# Nanobody mutations against a bacterial DUF4145 domain-containing protein

A lysine at the very end of the target's chain marked one edge of the site, where two loops of the starting nanobody met it. The target was a bacterial DUF4145 domain-containing protein, and the rest of the site was largely helical. All structures and binding outcomes here were predictions, with no affinity measurements behind them.

Target: MIRRLIETLIIESFEKNNISHTIKNQTGDFFYLSDLISKTLTESSWNLSRNARQALPKLKDIGDKSAHSRRFNAVRNDIDKINPQIRVVVQELVYLAGLK

Starting nanobody: QVQLQESGGGLVQAGGSLRLSCAASGGTSNIILMAWFRQAPGKAREFAAGIFVKRGRTDYEDSVKGRFTISRDNAKNTMYLQMNSLKPEDTAVYYCAALVLEDVEDDGVGLLLEYWGKGTQVTVSS

Structure prediction before any mutation:
């Protein structure tokens, strides 16, 4: 869930700014999380907050180790303890994508 | 607090259709995304379909793409999952989920909260 969420929010941010072509490969498929994060960090159309700029690189590996059974089996109380880096990134990307 | 209530589950023959509903109530104005997850017996809960509230962008797991359609009625705060061409492997408990981002001005960082329904059983017989 979290990896897919962050990927989709990055894609929404690039589409909001009409630059989604820069995050697709030659066959038109979107890049995966690590490359999407790299593109987000270097994109000149926006100025990331300091907290988001520091948090994004730490999430490049999120799909490999953390999101499986705990996130998908969580009850409400478990989600109140979401990693602060994830929260900061999601907040920034929601803003960039105009989803709030 | 957001409360989520699923309905529409049941028993259906292979090739049939069902429509699931998820009604959201409580503090629904800060929901940014709603989704359906499913958990088959002995398997981990997996993403099936999602919809972003503001612009209606949808996303689907590959195994359901083309057969399932997610939609939302903004006036009713209700999300739907139209499930067509059902297969026995679609048998699972289907959970509604919502992601809420609340703004907290004292440190500039919002609260990110996940809410889950209790689930509704879908059983597809051969």
């Amino acid at each position: 869930m979290i990896r897919r969420l962050i990927e989709t929010l990055i894609i929404e941010s690039f589409e909001k700014n009409n630059i989604s072509h820069t995050i697709k490969n030659q066959t038109g498929d979107f890049f995966y999380l690590s490359d999407l994060i790299s593109k987000t960090l270097t994109e000149s159309s926006w100025n990331l907050s300091r907290n988001a700029r520091q948090a994004l690189p730490k999430l490049k590996d999120i799909g490999d180790k953390s999101a499986h059974s705990r996130r998908f089996n969580a009850v409400r109380n478990d989600i109140d303890k979401i990693n602060p880096q994830i929260r900061v990134v999601v907040q920034e990307l929601v803003y960039l994508a105009g989803l709030k | 607090q957001v409360q989520l209530q699923e309905s529409g589950g049941g028993l259906v023959q292979a090739g049939g259709s069902l429509r699931l509903s998820c009604a959201a109530s409580g503090g629904t104005s800060n929901i940014i995304l709603m989704a359906w997850f499913r958990q088959a017996p002995g398997k981990a809960r997996e993403f099936a379909a999602g919809i972003f509230v503001k612009r209606g962008r949808t996303d689907y797991e590959d195994s359901v793409k083309g057969r399932f359609t997610i939609s939302r009625d903004n006036a009713k705060n209700t999300m739907y999952l139209q499930m067509n061409s059902l297969k026995p492997e679609d048998t699972a408990v289907y959970y509604c989920a919502a992601l809420v981002l609340e703004d907290v001005e004292d440190d500039g960082v919002g609260l990110l909260l996940e809410y889950w329904g209790k689930g509704t059983q879908v059983t597809v017989s051969s």

Residues are numbered sequentially along each chain, without an antibody numbering scheme. Each design was compared with its parent, the best design up to that point.

## L113W

L113W, in CDR3, was predicted to be neutral. The leucine had only grazed target I79, and the larger tryptophan did no more. Elsewhere, binder I32 gained contact with target V94 and K100, while contacts with target F72 and G98 were lost. The starting design remained the parent.

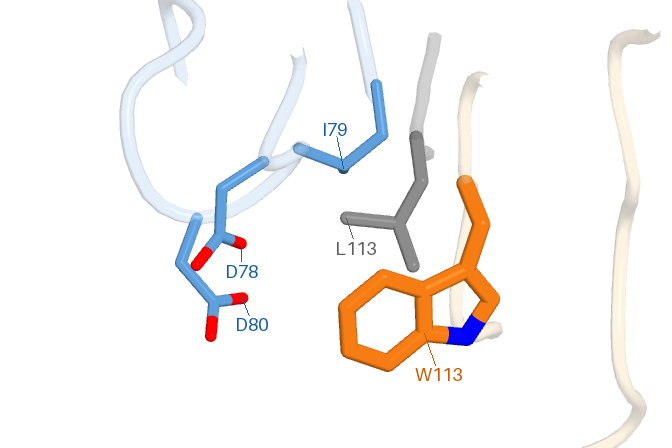
L113W is shown near target D78, I79 and D80, with the old side chain gray, the new one orange and target residues blue. In every panel, a dashed line is a polar contact in that particular model; the discussion ignores those that don't recur across predictions.

## K54Q

The CDR2 mutation K54Q ranked worse and was dropped. The lysine had rested against target L99, and with glutamine the complex could not be modelled reliably. Lysine's longer hydrocarbon stem may suit that leucine better than a polar amide does.

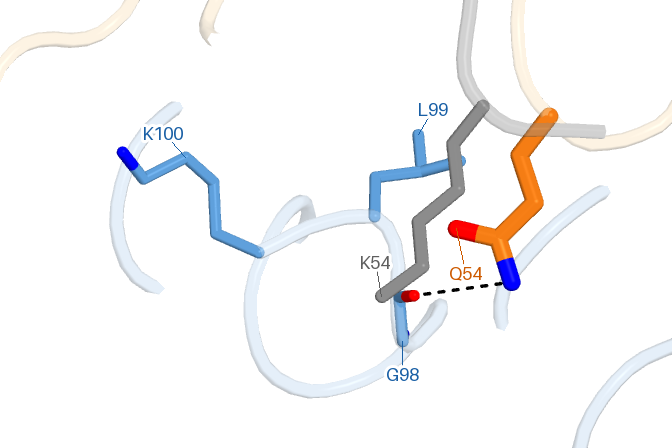
K54Q is shown beside target G98, L99 and K100.

## R55I

R55I, also in CDR2, was predicted to destabilize the complex and was not kept. The arginine had formed a salt bridge with target E12, hydrogen-bonded to the backbone of target A97 and G98, and lain against target L99. Isoleucine can supply none of those polar interactions, which probably explains why no dependable binding geometry emerged.

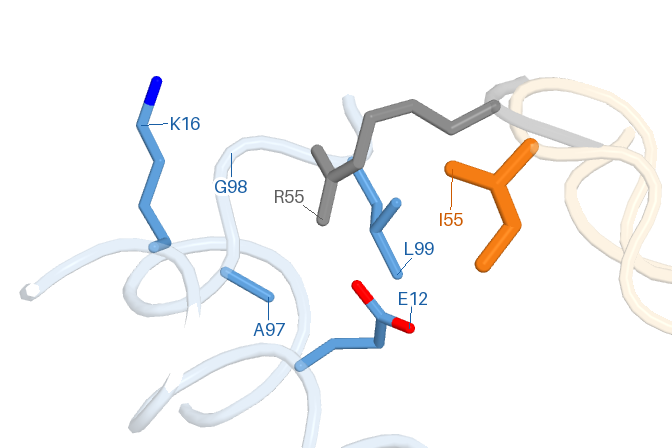
R55I is shown with target E12, K16, A97, G98 and L99.

## Y115F

Y115F, at the end of CDR3, was predicted to be tolerated, with no gain to displace the parent. The tyrosine had leaned on target R76, whereas phenylalanine, lacking the hydroxyl, made no lasting contact. That interaction seemed dispensable in this background.

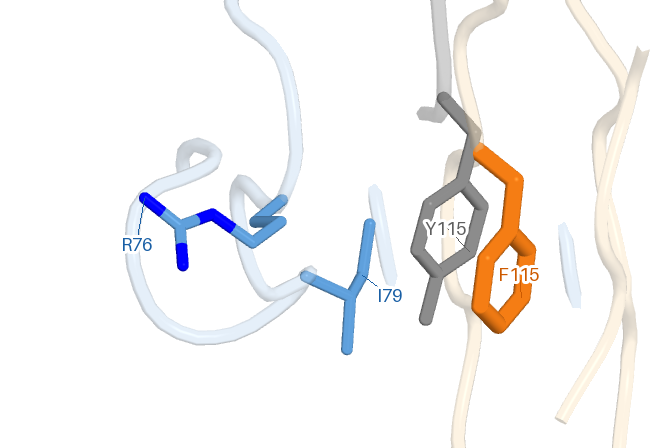
Y115F is shown near target R76 and I79.

## G110L

G110L, in CDR3, was predicted to be deleterious and was discarded. The glycine backbone had hydrogen-bonded to target R87 and Q91, and with leucine the nanobody's placement became uncertain. A side chain here may crowd the helix or restrict the loop's shape.

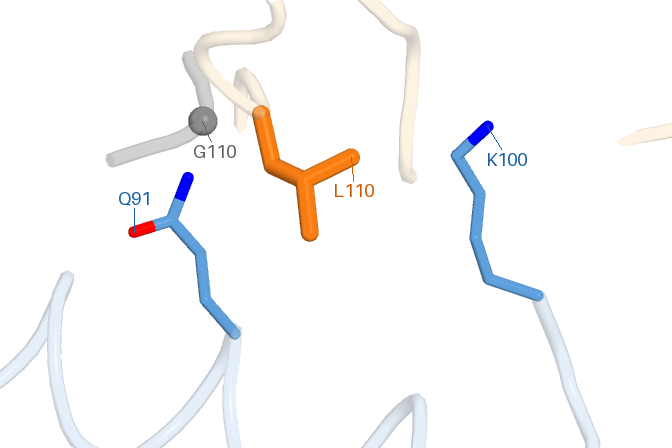
G110L is shown with target Q91 and K100.

## V109E

The neighbouring mutation V109E ranked level with the parent, which was retained. Valine's nonpolar contact with target R87 and V88 gave way to a salt bridge with R87. Exposed charge pairs compete with water, so this may have been an even exchange.

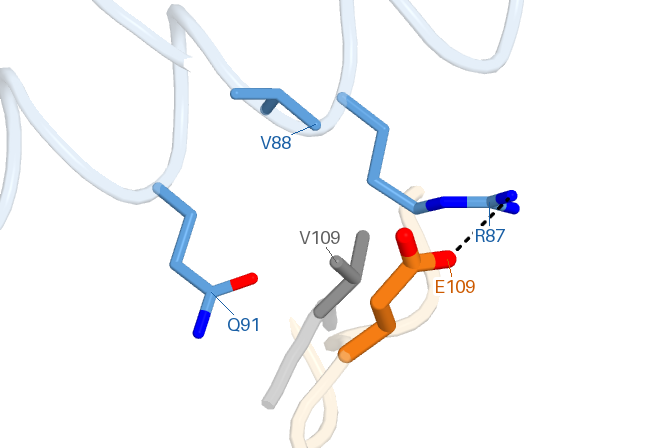
V109E is shown with target R87, V88 and Q91.

## L33Y/A97W/L113W

L33Y/A97W/L113W was predicted to stabilize the complex and became the parent. In CDR1, L33 had scarcely reached target L5, but tyrosine lay against both M1 and L5. In CDR3, A97 had made no lasting contact, whereas tryptophan reached target M1. W113 now rested on target R76 and D78.

The aromatic rings at 33 and 97 plausibly covered more of the hydrophobic patch at the target's N-terminus. L113W had been neutral alone, but the individual contributions to this combination were not separated.

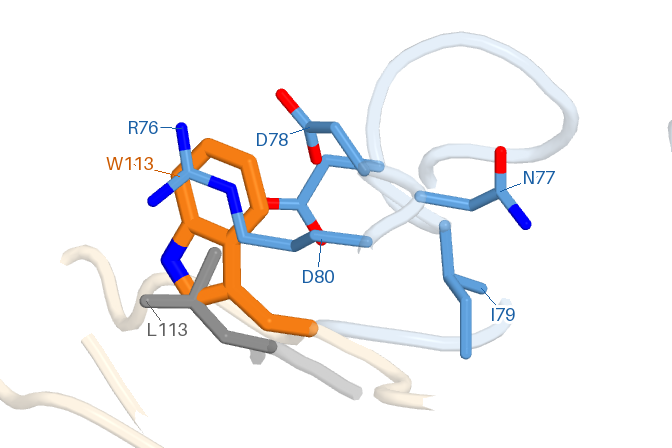
L113W is shown alongside target R76, N77, D78, I79 and D80.

## L111I

L111I, in CDR3, was predicted to be neutral and was not carried forward. Leucine had brushed target D80 and R87, and isoleucine made no persistent contact. With so little contact to begin with, moving the side chain's branch point apparently mattered little.

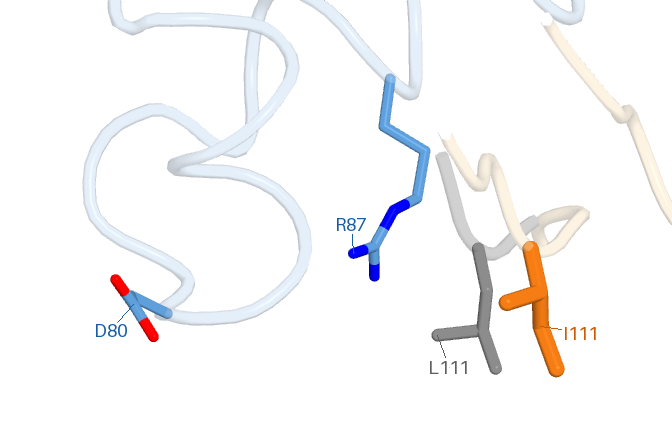
L111I is shown near target D80 and R87.

## I32Y/F52W/W113H

I32Y/F52W/W113H was predicted to be severely damaging and was rejected. In the parent, CDR1 residue I32 had skimmed target V90, V94, L99 and K100. F52, in CDR2, had sat against target T8, L9, E12 and L99, and W113 against R76 and D78. The variant gave no trustworthy complex. Larger rings at 32 and 52 may have caused crowding, though this design alone could not identify the cause.

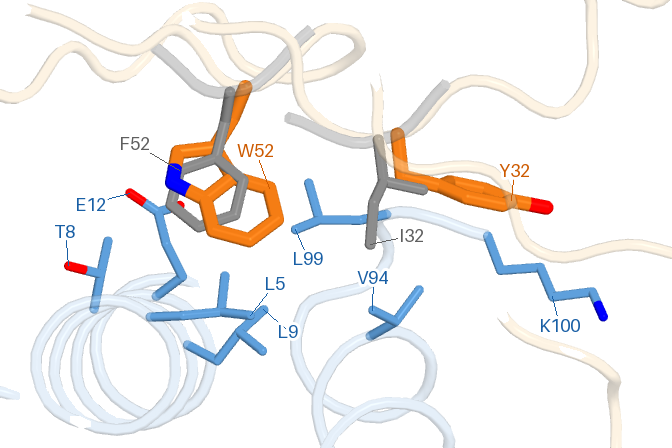
F52W and I32Y are shown among target L5, T8, L9, E12, V94, L99 and K100.

## D59Y/L99R/L112S

D59Y/L99R/L112S ranked far worse, leaving the parent in place. D59, in CDR2, had formed a salt bridge with target R4. In CDR3, binder L99 had contacted target L5, while L112 had nestled against target I79, R87 and V90 and shared a backbone hydrogen bond with I79.

The variant could not be placed with confidence. Removing a charge pair, putting a charge against a leucine and shrinking a hydrophobic anchor were all plausible causes.

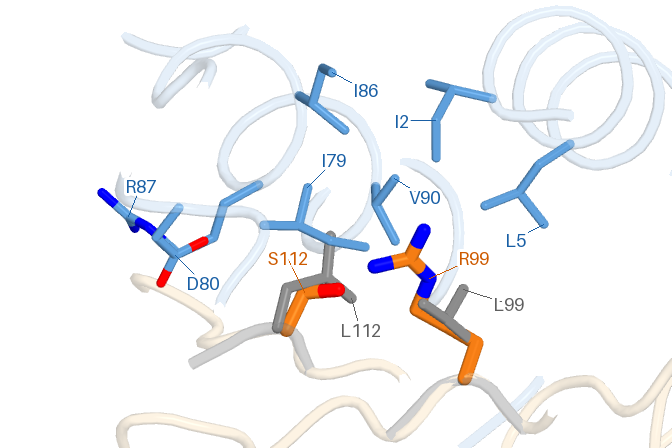
L112S and L99R are overlaid on the earlier design's pose, with target I2, L5, I79, D80, I86, R87 and V90.

## I32Y

I32Y alone was predicted to destabilize the complex greatly and was dropped. Isoleucine's light contacts with target V90, V94, L99 and K100 gave way to an unreliable model, suggesting too little room for tyrosine. This mutation could account for the earlier I32Y/F52W/W113H result, leaving the effects of the other two unknown.

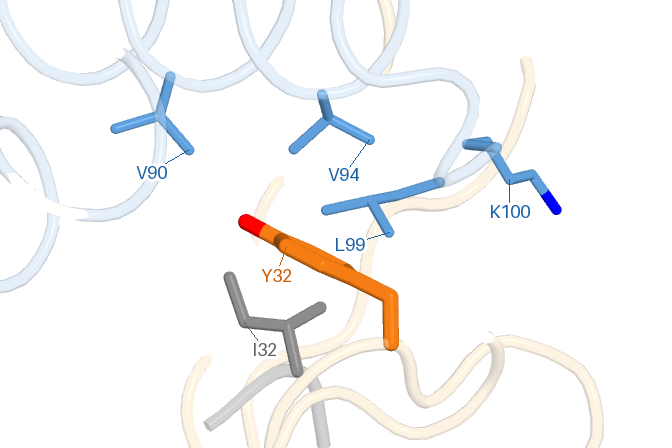
I32Y is shown with target V90, V94, L99 and K100.

## W97A/G110E/L111V

The CDR3 combination W97A/G110E/L111V was predicted to be strongly deleterious and was not kept. W97 had covered target M1, the G110 backbone had bonded to target R87 and Q91, and L111 had been marginal. No convincing complex was obtained. Losing the tryptophan ring or replacing the glycine, as in G110L, could each have contributed.

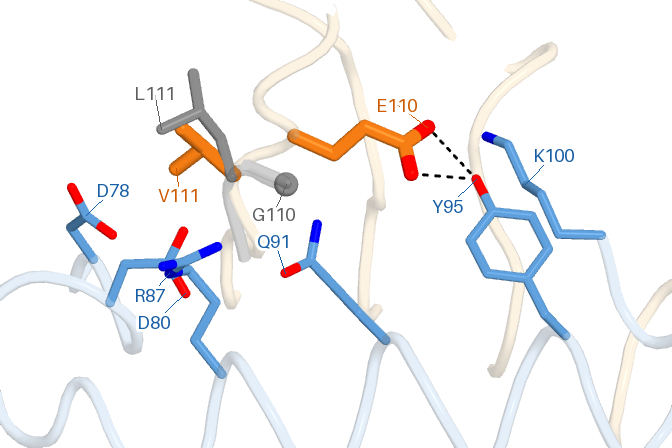
G110E and L111V are shown with target D78, D80, R87, Q91, Y95 and K100.

## F52L

F52L was predicted to be beneficial and became the parent. Leucine kept phenylalanine's contacts with target T8, E12 and L99 but gave up L9. Binder Y33 gained contact with target T8, and R55 lay closer against E12, so the smaller side chain may have let its neighbours settle in. The gain came despite the loss of backbone hydrogen bonds from binder G108 to target Q91 and from G110 to R87 and Q91.

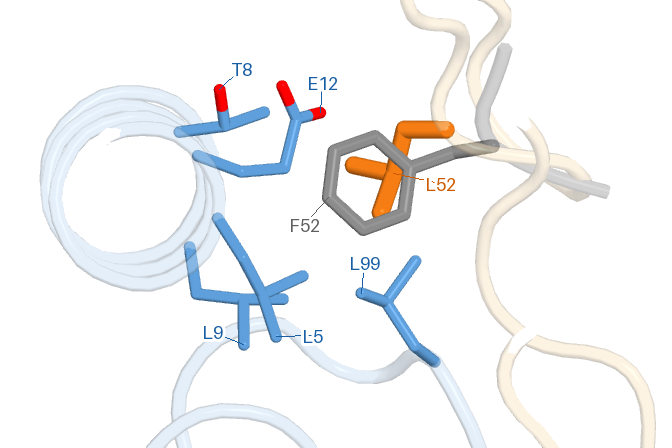
F52L is shown with target L5, T8, L9, E12 and L99.

## L99I

L99I, in the binder's CDR3, ranked better and was carried forward. Isoleucine contacted target L5 just as leucine had. Nearby, binder W97 extended its contact to target I2, while binder Q1 lost contact with R76. The β-branched side chain may have adjusted the fit over the hydrophobic patch, although its own contacts did not explain the gain.

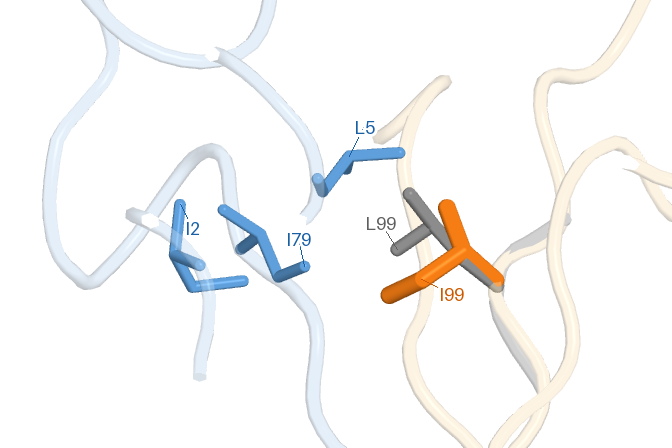
Binder mutation L99I is shown with target I2, L5 and I79.

## D103R/D106N/G110P

D103R/D106N/G110P, all in CDR3, was predicted to be damaging, and the parent stayed. Position 103 only grazed target K100 before and after, and 106 made no sustained contact either way. G110, by now only lightly touching target D78 and D80, became a proline resting on Q91.

Binder L101 lost its backbone hydrogen bond to target K100. Proline's rigidity or a positive charge near that lysine may have shifted the loop.

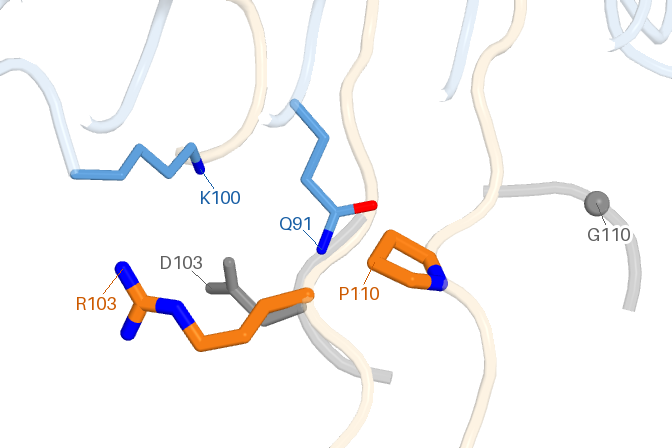
G110P and D103R are shown near target Q91 and K100, with the old binder overlaid on the new pose.

## R55S/R57T/W97D

R55S/R57T/W97D was predicted to destabilize the complex substantially and was discarded. Serine at 55 lost the salt bridge to target E12 and the hydrogen bonds to the A97 and G98 backbone. In the same loop, R57 had paired with target E12 and E15 and lain along T8 and I11, whereas threonine only hydrogen-bonded to E12. Aspartate at 97 still met target M1 but no longer I2.

Both the lost charge pairing and the acid placed on a hydrophobic patch probably contributed, though neither was isolated.

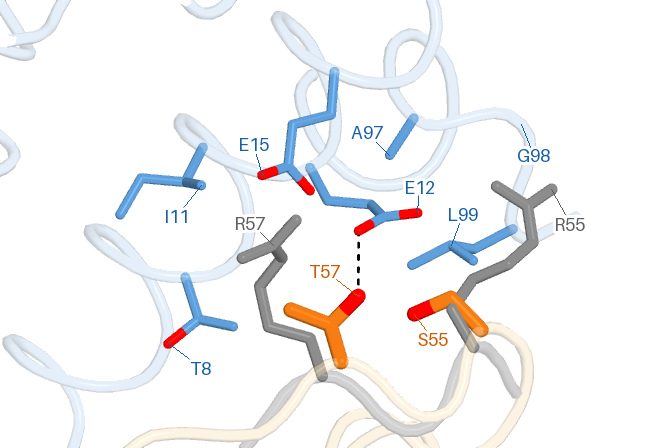
R55S and R57T are shown with target T8, I11, E12, E15, A97, G98 and L99.

## L33Y/F52L/A97W/L99I/L113W

The best design overall carried these five mutations. It ranked far better than the start, and its interface was modelled with confidence.

Final nanobody: QVQLQESGGGLVQAGGSLRLSCAASGGTSNIIYMAWFRQAPGKAREFAAGILVKRGRTDYEDSVKGRFTISRDNAKNTMYLQMNSLKPEDTAVYYCWAIVLEDVEDDGVGLLWEYWGKGTQVTVSS

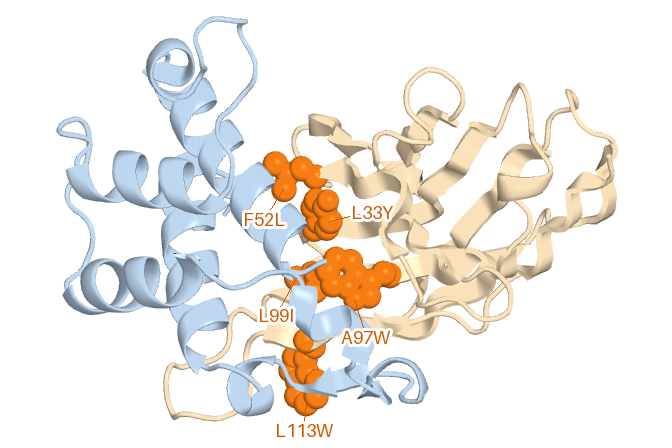
The final complex is shown with the target pale blue, the binder pale orange and the side chains that differ from the start as orange spheres.

## What the target wants from a binder

The predictions favored hydrophobic cover for target M1, I2, L5 and T8, supplied by aromatic binder residues at 33 and 97 and isoleucine at 99. Size alone was not enough, since leucine ranked above phenylalanine at 52.

They also favored complementary charges in CDR2. Binder R55 and R57 paired with the acidic patch at target E12 and E15, and R55 also bonded to the backbone near the target's C-terminus. Binder D59 and E61 faced target R4, and lysine was preferred to glutamine at 54. Of the salt-bridging residues in CDR2, only R55 was tested alone.

In the final model, CDR3 set L101 against target Q91, V94 and K100, and L112 against I79, I86, R87 and V90, suggesting that both positions need nonpolar side chains. W113, E114 and Y115 ran along the target's R76–D78 strand. Single mutations at 109, 111, 113 and 115 were predicted to make little difference.

The changes to avoid were tyrosine at 32, loss of the arginine at 55 and replacement of the glycine at 110. Charged residues at 97 or 99 and serine at 112 also appeared in poorly ranked designs, though only alongside other mutations.